The binder covers a mostly helical surface on a DUF1090 family protein from Cobetia. A patch of leucines lies among charged side chains there, and at one end a helix gives way to a short turn containing glycine. The binder is an antibody Fv, made of a heavy and a light variable domain.

Target sequence: MPLIAMGLSALASSVSAASPELVTGCQDKADSIKQELEDANAQGNAHKVEGLKKALAAVENGCDESTLHKEREQKIREREEEVGERRQELEDALSDGDKDKIEKKEKKLTEAQKALSEARGELAVDGSL

Starting design: VH: QVQLQESGPGLVKPSETLSLTCTVSGFSVKKSMTHWVRQAPGKGLEWLGVIYRNGNIDYNTPFTSRLTISVDTSKNQFSLKLSSVTAADTAVYYCARNNRRNGEHWGQGTLVTVSS VL: EIVLTQSPDFQSVTPKEKVTITCRASQSLLEFLHWYQQKPDQSPKLLIKHATELQSGIPSRFSGSGSGTDFTLTINSLEAEDAATYYCQQLKYSPATFGQGTKLEIK

The two are predicted to dock like this:
């Protein structure tokens, strides 16, 4: 599938100091909606098609790179705060010595860290994740 | 003001029991996780055991047969007993508390020498 | 039990140089790794909690980094008063453990 690999590797160059081939956040959002729209059309899901057309129009008419970037940064800050809260809860459980609570809080912290990692990945232009 | 102070005999004979008390003020022994740590002269820190806020106690593996940690809530004290001591048990003994909001506090340490 | 391996064991350092001390854990601690400073005849003093949280009253030349199994304590511009032994510690798993220590001396 060379064309698919080429499309996915629009960054095959190192994407190092300058990445003019990188798709902006607004364009990535529009491309993602277009892909979902193709899938929904193929499935014959008329309600989903209608919703996706409206979302695409909103992005094409109103997406601002500065606003989108600020929204993603805010999402990252919120995830960082959540990680901090889950870490404190695990530290409290460790001090309490309750093994069941420790296990539950460790799972919640791990989940919060995963959500933070995903939010940071959304700020990056690599759509492979 | 949170303070911890170790007390007990500075000299203990081999084969006898080393007995130490940590007297705390400024917090209840039931509100913090409290540890015993020791340091042999010229050596690193060695964790001995802990009493958790729920009252459970964990000991470091080499000490499980010789070490007893206990609490006296009426005196606001932690205690350590180490049986069958040898010269290898000569160390400075610290009690310490970990509190999630107020950080960590250590006693001054007390030297216990095991000698005939 | 979790083994914490520090490096180096000993370092003689010129004032104002940058010093890096590492701690490797035998399994993941997430960020639950702590750094202590101990001067001769004193109790250990907590410098860094949770790998990166500088404690109140600790000079800003100290910093910590890392997560998982690899952690670093950095002193960006060494001062004479920083001559001490440094320990990493974990309390996430029982038994709690310390690294073997890193002694810093001033040249």
């Amino acid at each position: 599938m060379p064309l698919i690999a080429m499309g996915l590797s629009a960054l095959a160059s190192s994407v190092s100091a300058a990445s003019p081939e990188l798709v902006t956040g607004c364009q990535d959002k529009a491309d993602s909606i277009k892909q979902e729209l193709e899938d929904a059309n193929a499935q014959g899901n008329a309600h989903k098609v209608e919703g996706l057309k409206k979302a695409l129009a909103a992005v094409e008419n109103g997406c601002d790179e500065s606003t989108l970037h600020k929204e993603r940064e805010q999402k990252i800050r919120e995830r960082e705060e959540e990680v901090g809260e889950r870490r404190q809860e695990l530290e409290d459980a460790l001090s309490d010595g309750d093994k069941d609570k420790i296990e539950k809080k460790e799972k919640k912290l791990t989940e919060a860290q995963k959500a933070l990692s995903e939010a940071r990945g959304e700020l990056a232009v690599d759509g492979s994740l | 003001q949170v303070q911890l102070q170790e007390s007990g005999p500075g000299l203990v004979k081999p084969s006898e029991t080393l007995s130490l008390t940590c007297t705390v003020s400024g917090f209840s022994v039931k509100k913090s996780m409290t540890h015993w740590v020791r340091q042999a002269p010229g050596k690193g820190l060695e964790w001995l055991g802990v009493i958790y806020r729920n009252g459970n106690i964990d000991y470091n593996t080499p000490f499980t047969s010789r070490l007893t940690i206990s609490v006296d809530t009426s005196k606001n004290q932690f205690s350590l007993k180490l049986s069958s001591v040898t010269a290898a048990d000569t160390a400075v003994y610290y009690c310490a508390r970990n509190n999630r909001r107020n950080g960590e506090h250590w006693g001054q340490g007390t030297l216990v020498t095991v000698s005939s | 039990e979790i083994v914490l391996t520090q490096s180096p064991d000993f370092q003689s350092v010129t004032p104002k140089e940058k010093v890096t001390i590492t701690c490797r854990a035998s399994q993941s601690l997430l960020e639950f790794l702590h750094w202590y400073q101990q001067k001769p005849d004193q109790s250990p003093k907590l410098l860094i909690k949770h790998a990166t949280e500088l404690q109140s009253g600790i000079p800003s030349r100290f910093s910590g980094s890392g997560s998982g199994t690899d952690f670093t304590l950095t002193i960006n511009s060494l001062e004479a008063e920083d001559a001490a032994t440094y320990y990493c510690q974990q309390l996430k798993y029982s038994p709690a453990t310390f690294g073997q220590g890193t002694k810093l001396e001033i040249k």

All structures and binding outcomes here are computed predictions, not measurements. Residues are numbered sequentially along each chain, and binder residues are labelled heavy or light.

At the start, light Phe32 in CDR-L1 rests on target Leu90, Leu94 and Leu109, while CDR-H2 meets the turn around target Ser95, Asp96 and Gly97. Salt bridges surround these contacts, including light Glu31 to target Arg87 and light Lys92 to target Glu106. This design is the first running best.

## Variant 1: light 32

With light p.Phe32Tyr, the binder is predicted to hold the target less firmly. Light Phe32 lies against target Arg87 and Glu91 as well as the leucines. Tyrosine adds a hydroxyl that may be costly to bury here, but the variant cannot be placed reliably enough to tell. The starting design stays.

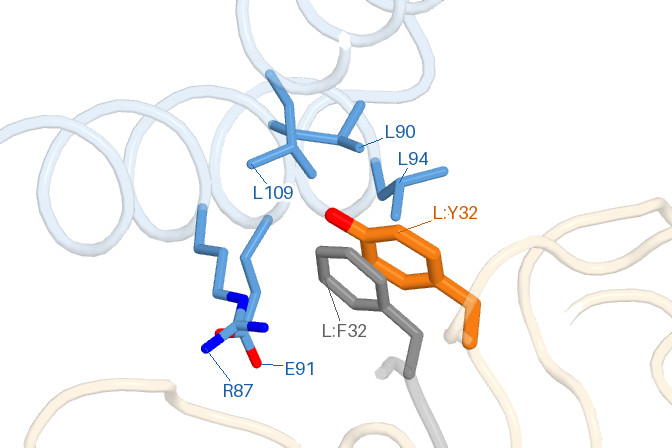
Light p.Phe32Tyr, with the old side chain gray, the new one orange, and target Arg87, Leu90, Glu91, Leu94 and Leu109 blue. Each close-up shows one of several predicted models, with close polar atoms joined by dashes; some don't hold up in repeat predictions, and the text doesn't count them.

## Variant 2: light 93

With light p.Tyr93His introduced, predicted affinity rises. In CDR-L3, the tyrosine only grazes target Glu106, and the histidine makes no lasting contact. The gains appear elsewhere: heavy Asp58 forms a salt bridge with target Lys99, and light Lys92 settles against target Glu106. The benefit therefore seems indirect. This variant becomes the running best.

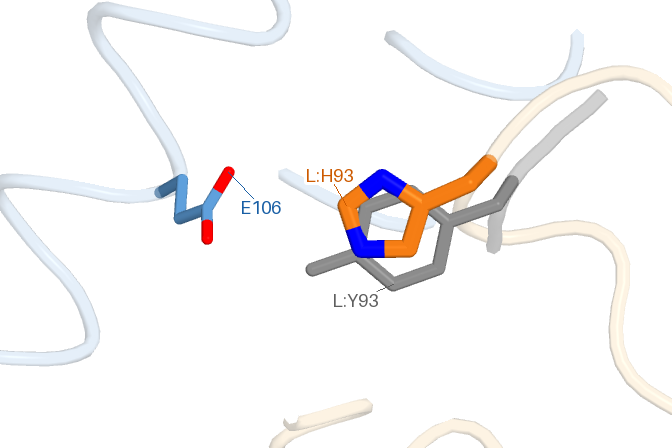
Light p.Tyr93His beside target Glu106.

## Variant 3: light 32

The binder with light p.Phe32Tyr, now alongside light His93, is predicted to underperform the running best by a wide margin. The phenylalanine again covers the leucine patch, whereas the tyrosine variant has no dependable bound arrangement. Light His93 evidently does not make the hydroxyl acceptable, and the phenylalanine stays.

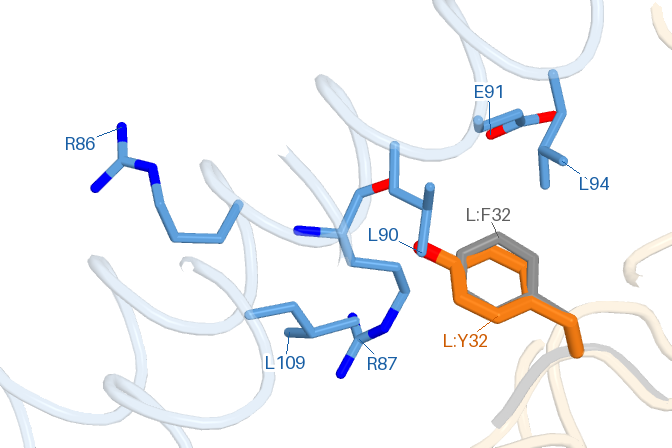
Light p.Phe32Tyr laid onto the earlier design's pose, near target Arg87, Leu90, Glu91, Leu94 and Leu109.

## Variant 4: heavy 99

Heavy p.Asn99Leu, compared with the running best, produces roughly equivalent predicted binding. Neither side chain at this CDR-H3 position keeps in contact with the target, so the added hydrophobic surface probably finds nothing to cover. The binder shifts its position, and the replacement is not kept.

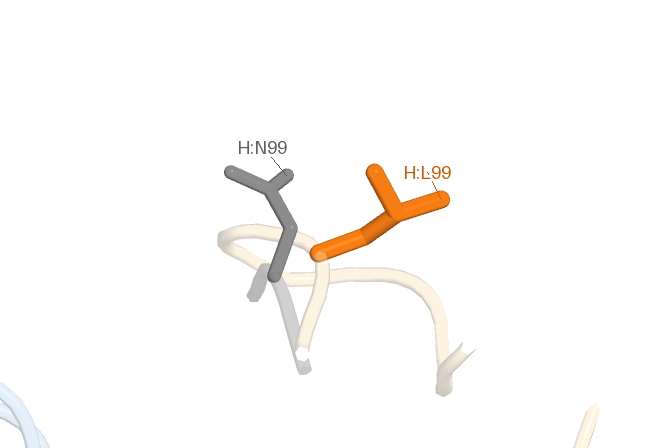
Heavy p.Asn99Leu, with no target residue near enough to draw.

## Variant 5: heavy 52 and 53, light 50

Heavy p.Tyr52Leu, heavy p.Arg53Leu and light p.His50Gln are together expected to be highly detrimental to binding. In the running best, heavy Tyr52 lies over target Asp96 and Gly97, heavy Arg53 pairs with the charge of that aspartate, and light His50 hydrogen-bonds to target Glu91.

The variant's contacts are uncertain, and it is discarded. Leucine supplies neither a flat ring nor a positive charge, which may matter at the turn, but no single replacement can be blamed.

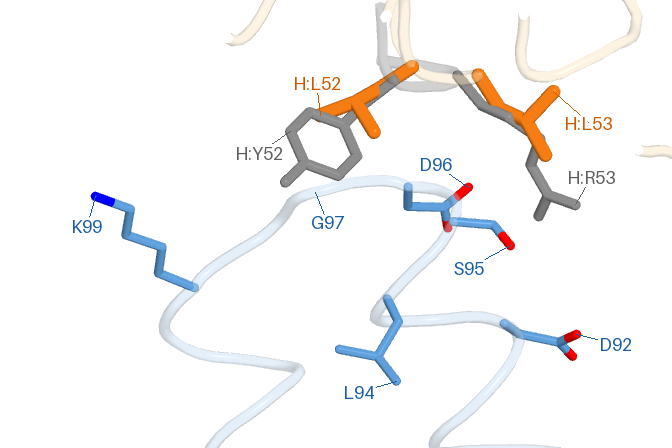
Heavy p.Tyr52Leu and p.Arg53Leu near target Ser95, Asp96 and Gly97.

## Variant 6: heavy 100, light 32

According to the structural model, heavy p.Arg100Asn with light p.Phe32Tyr decreases binding. Neutral asparagine cannot reproduce the salt bridge from heavy Arg100 to target Asp92, and tyrosine again alters the ring on the leucine patch. No trustworthy complex emerges. Since the tyrosine is already unfavorable alone, this says little about heavy position 100. Neither replacement is kept.

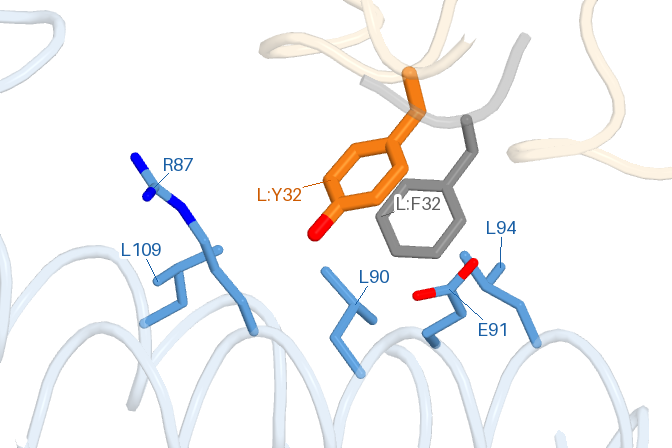
Light p.Phe32Tyr among target Arg87, Leu90, Glu91, Leu94 and Leu109.

## Variant 7: heavy 33 and 58, light 31

With heavy p.Met33Ser, heavy p.Asp58Tyr and light p.Glu31Asn, the binder is predicted to hold the target far less firmly. Beforehand, heavy Met33 touches target Ser95, heavy Asp58 pairs with target Lys99, and light Glu31 links target Arg87 and Gln113. Removing acidic partners for the target's positive charges is a plausible cause, although the new geometry is unresolved. The running best stands.

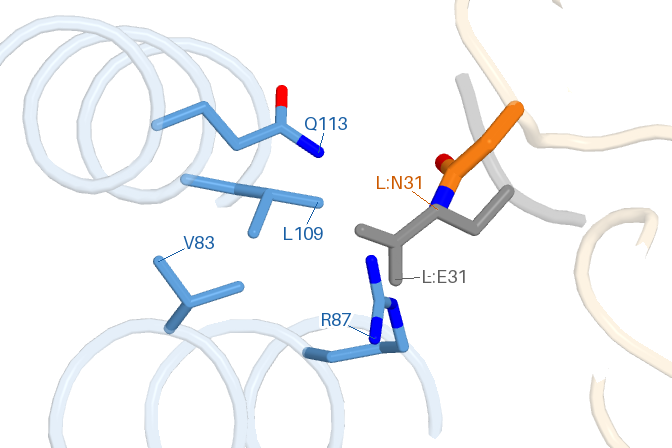
Light p.Glu31Asn near target Arg87, Leu109 and Gln113.

## Variant 8: heavy 101, light 32 and 92

With heavy p.Arg101Ala, light p.Phe32Tyr and light p.Lys92Leu introduced, predicted affinity rises. Light Leu92 gives up the lysine's salt bridge to target Glu106 but still touches that residue, and it also reaches target Leu90 and Leu94. Light His93 now hydrogen-bonds to target Glu106. Light Tyr32 covers the leucines without the old contacts to target Arg87 and Glu91, while heavy position 101 has no stable contact before or after.

One reading is that leucine extends the hydrophobic cover while histidine takes over the polar role. The tyrosine's effect seems to depend on its surroundings, though the contributions cannot be separated. All three replacements enter the running best.

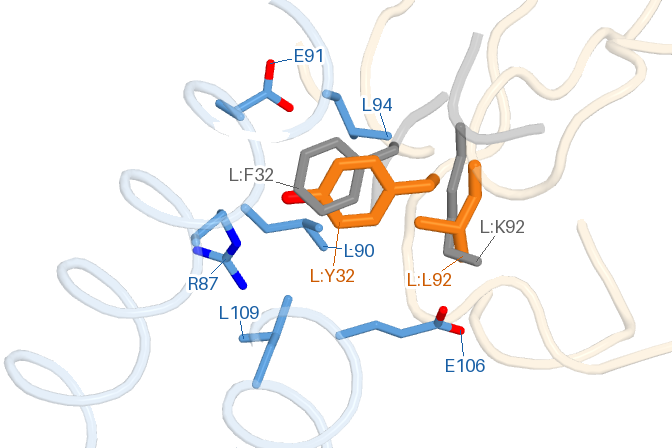
Light p.Phe32Tyr and p.Lys92Leu with target Leu90, Leu94, Glu106 and Leu109.

## Variant 9: heavy 52, 53 and 54

The binder with heavy p.Tyr52Arg, p.Arg53Ser and p.Asn54Leu is predicted to fall far short of the running best. These remove the ring over target Asp96 and Gly97, the arginine paired with that aspartate, and an asparagine that hydrogen-bonds to the turn's backbone. The model finds no convincing fit, suggesting that an arginine one position earlier cannot make up for these losses. The variant is dropped.

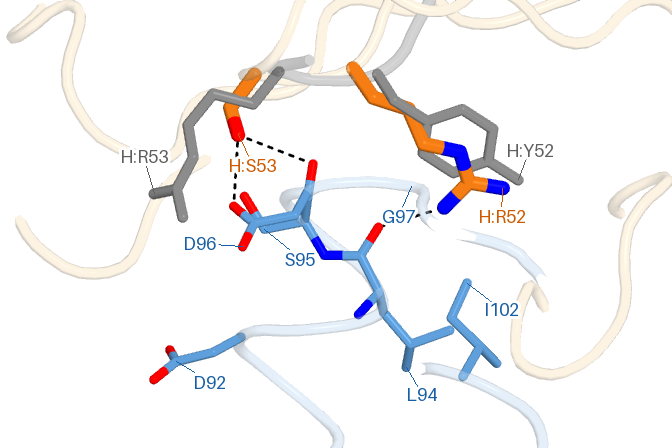
Heavy p.Tyr52Arg and p.Arg53Ser around target Ser95, Asp96 and Gly97.

## Variant 10: light 31, 50 and 92

Light p.Glu31His, p.His50Arg and p.Leu92Ala, compared with the running best, produce much looser predicted binding. The old residues respectively pair with target Arg87, hydrogen-bond to target Glu91 and cover target Leu90 and Leu94. New contacts cannot be assigned, but more positive charge near target Arg87 and less hydrophobic bulk could both hurt. None is carried forward.

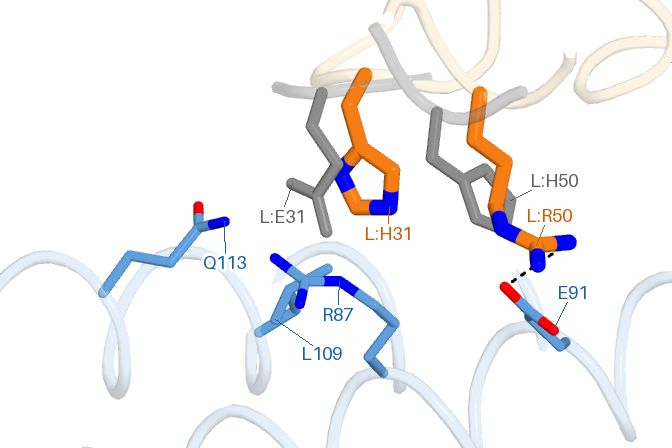
Light p.Glu31His and p.His50Arg near target Arg87, Glu91 and Gln113.

## Variant 11: heavy 52, light 32

Heavy p.Tyr52His with light p.Tyr32Ile is predicted to be detrimental to binding. Heavy His52 retains the contacts with target Asp96 and Gly97 and adds a hydrogen bond to the backbone of target Leu94. Light Ile32 keeps target Leu90 and Leu109 but exchanges Leu94 for Arg87. Other contacts appear too, including a salt bridge from light Glu53 to target Arg87.

These contacts do not explain the decline, a reminder that added interactions need not improve a design. Both tyrosines stay.

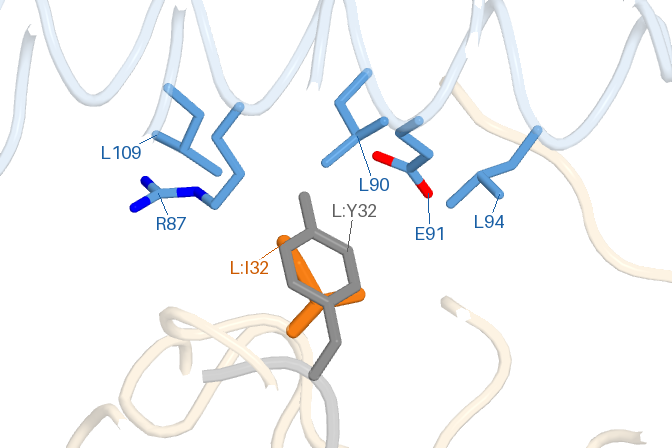
Light p.Tyr32Ile with target Arg87, Leu90, Leu94 and Leu109.

## Variant 12: heavy 56, light 91 and 92

According to the structural model, heavy p.Asn56Thr with light p.Leu91Trp and p.Leu92Ile greatly decreases binding. In the running best, heavy Asn56 hydrogen-bonds to the backbone of target Gly97, light Leu91 brushes target Leu94, and light Leu92 sits on the leucine patch. Bulky tryptophan or differently branched isoleucine might spoil that fit, but the variant's placement is too uncertain to say. It is set aside.

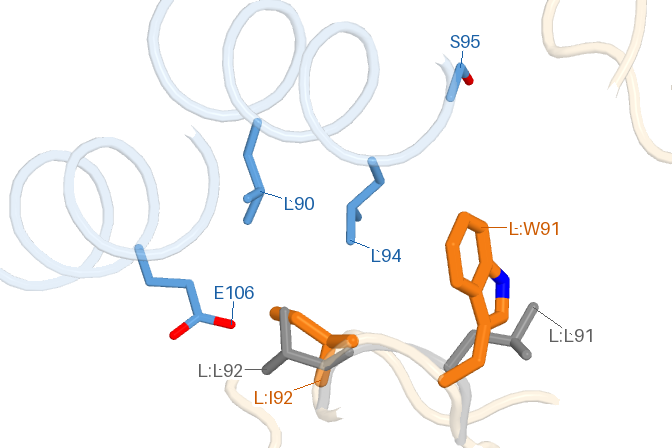
Light p.Leu92Ile and p.Leu91Trp beside target Leu90, Leu94, Ser95 and Glu106.

## Variant 13: heavy 33 and 98

With heavy p.Met33Leu and p.Asn98Gln, the binder is predicted to hold the target more firmly. In CDR-H1, heavy Met33 by now only skims target Leu94 and Ser95, whereas the leucine rests against that serine, as heavy Tyr52 now does too. Heavy position 98 has no persistent contact in either form.

Heavy Arg53 and Asn54 lose some contacts with target Asp96 and Gly97, so a snugger fit around target Ser95 may outweigh those losses. Both replacements join the running best, with the credit undivided.

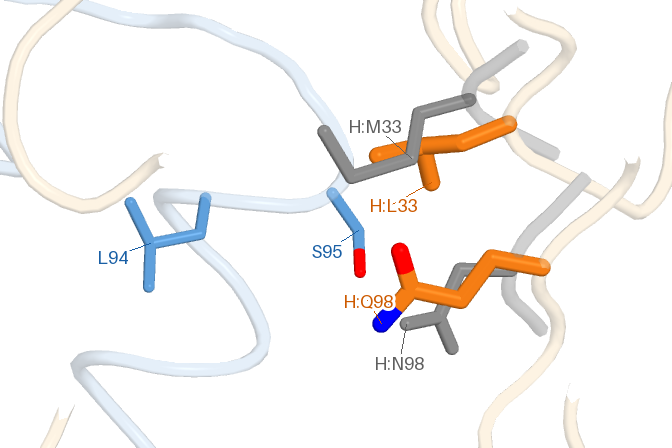
Heavy p.Met33Leu and p.Asn98Gln with target Leu94 and Ser95.

## Variant 14: heavy 56, light 32 and 94

With heavy p.Asn56Val, light p.Tyr32His and light p.Ser94Tyr introduced, predicted affinity falls sharply. Heavy Asn56 and light Ser94 make only glancing contact with target Asp96 and Lys99, respectively. Light Tyr32 does more, covering target Leu90 and Leu94 and hydrogen-bonding to target Glu91. A smaller, more polar ring may suit the leucines poorly, though there is no reliable structure to confirm it. The running best is unchanged.

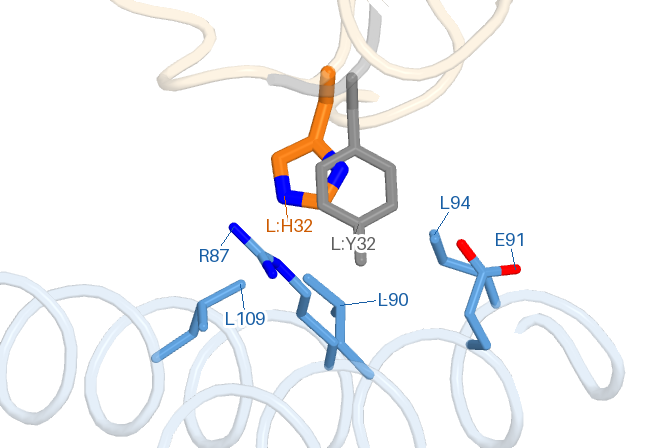
Light p.Tyr32His laid onto the earlier design's pose, near target Leu90, Glu91 and Leu94.

## Variant 15: heavy 54 and 100

The binder with heavy p.Asn54His and p.Arg100Met is predicted to outbind the running best. Heavy His54 hydrogen-bonds to target Asp96, where the asparagine bonded to its backbone, and heavy Asn56 now takes up a bond to that backbone. Heavy Met100 trades the salt bridge with target Asp92 for packing against target Glu91.

Meanwhile, light Tyr32 leaves target Leu94, and light His50 loses its hydrogen bond to target Glu91. Fuller engagement of target Asp96 may contribute, but neither replacement is tested alone. Both are carried forward.

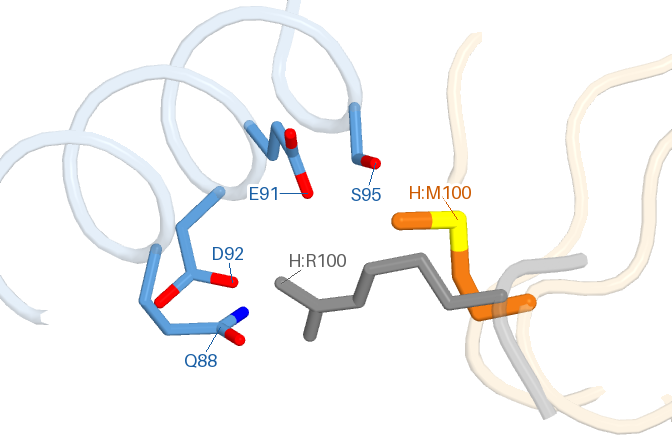
Heavy p.Arg100Met near target Gln88, Glu91, Asp92 and Ser95.

## Variant 16: heavy 58, light 30

Heavy p.Asp58Phe with light p.Leu30Phe produces far looser predicted binding than the running best. Heavy Asp58 pairs with target Lys99, and light Leu30 touches target Leu109. The variant has no clear docking position; lost charge pairing and crowding are both possible causes. As in variant 7, an aromatic residue at heavy position 58 accompanies a large decline. Neither replacement is adopted.

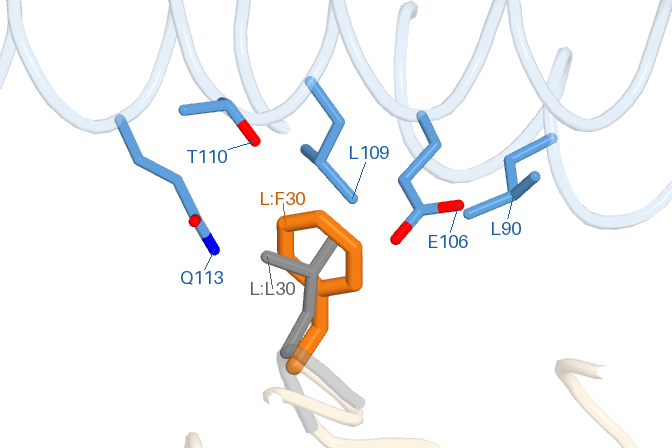
Light p.Leu30Phe near target Leu90, Glu106, Leu109, Thr110 and Gln113.

## Variant 17: heavy 57 and 103, light 31

Heavy p.Ile57Thr, heavy p.Gly103Ile and light p.Glu31Asp are together expected to be detrimental to binding. Light Asp31 keeps the salt bridge to target Arg87 but loses the hydrogen bond to target Gln113, presumably because it is shorter. Neither heavy position contacts the target consistently, before or after, yet heavy Tyr52 and Arg53 lose their hold on target Ser95, suggesting an indirect effect on the loop. The variant is not kept.

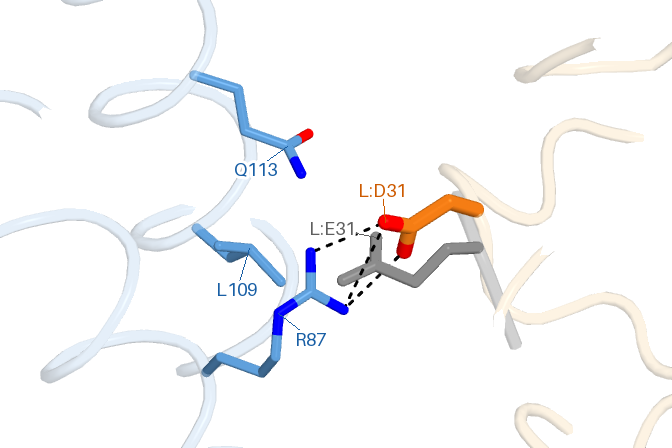
Light p.Glu31Asp with target Arg87, Leu109 and Gln113.

## The final design

The overall best is variant 15: VH: QVQLQESGPGLVKPSETLSLTCTVSGFSVKKSLTHWVRQAPGKGLEWLGVIYRHGNIDYNTPFTSRLTISVDTSKNQFSLKLSSVTAADTAVYYCARQNMANGEHWGQGTLVTVSS VL: EIVLTQSPDFQSVTPKEKVTITCRASQSLLEYLHWYQQKPDQSPKLLIKHATELQSGIPSRFSGSGSGTDFTLTINSLEAEDAATYYCQQLLHSPATFGQGTKLEIK

It carries heavy p.Met33Leu, p.Asn54His, p.Asn98Gln, p.Arg100Met and p.Arg101Ala, with light p.Phe32Tyr, p.Lys92Leu and p.Tyr93His. Its predicted binding is far better than the starting design's, although confidence in the modelled interface is only moderate.

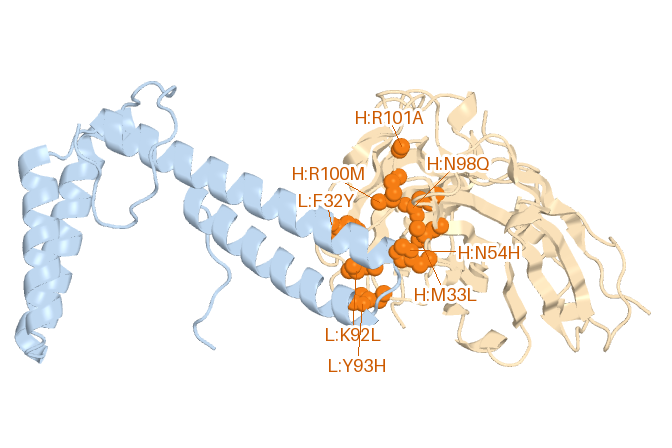
The whole final complex, with the target pale blue, the binder pale orange and side chains that differ from the start as orange spheres.

## What this target wants

The predictions favor hydrophobic cover for target Leu90, Leu94 and Leu109, supplied by leucines at light 30 and 92 and a large aromatic ring at light 32. Tyrosine there is favored only in combination with light Leu92 and heavy Ala101.

At the target's turn, they favor heavy Leu33 and Tyr52 for packing, a positive heavy Arg53 for target Asp96, and hydrogen-bonding side chains at heavy 54 and 56. Around the edge, they favor an acid at heavy 58 for target Lys99, a glutamate at light 31 long enough to reach target Arg87 and Gln113, and light His93 for target Glu106. Some salt bridges are dispensable, since improved designs replace those at light 92 and heavy 100 with nonpolar contacts.

The predictions argue against stripping the ring and charge from heavy 52 and 53, removing the acids at heavy 58 and light 31, shrinking light 32 or 92, and adding bulky rings at light 30 or 91. These warnings come from combined replacements, so they are firmer for each combination than for any one position.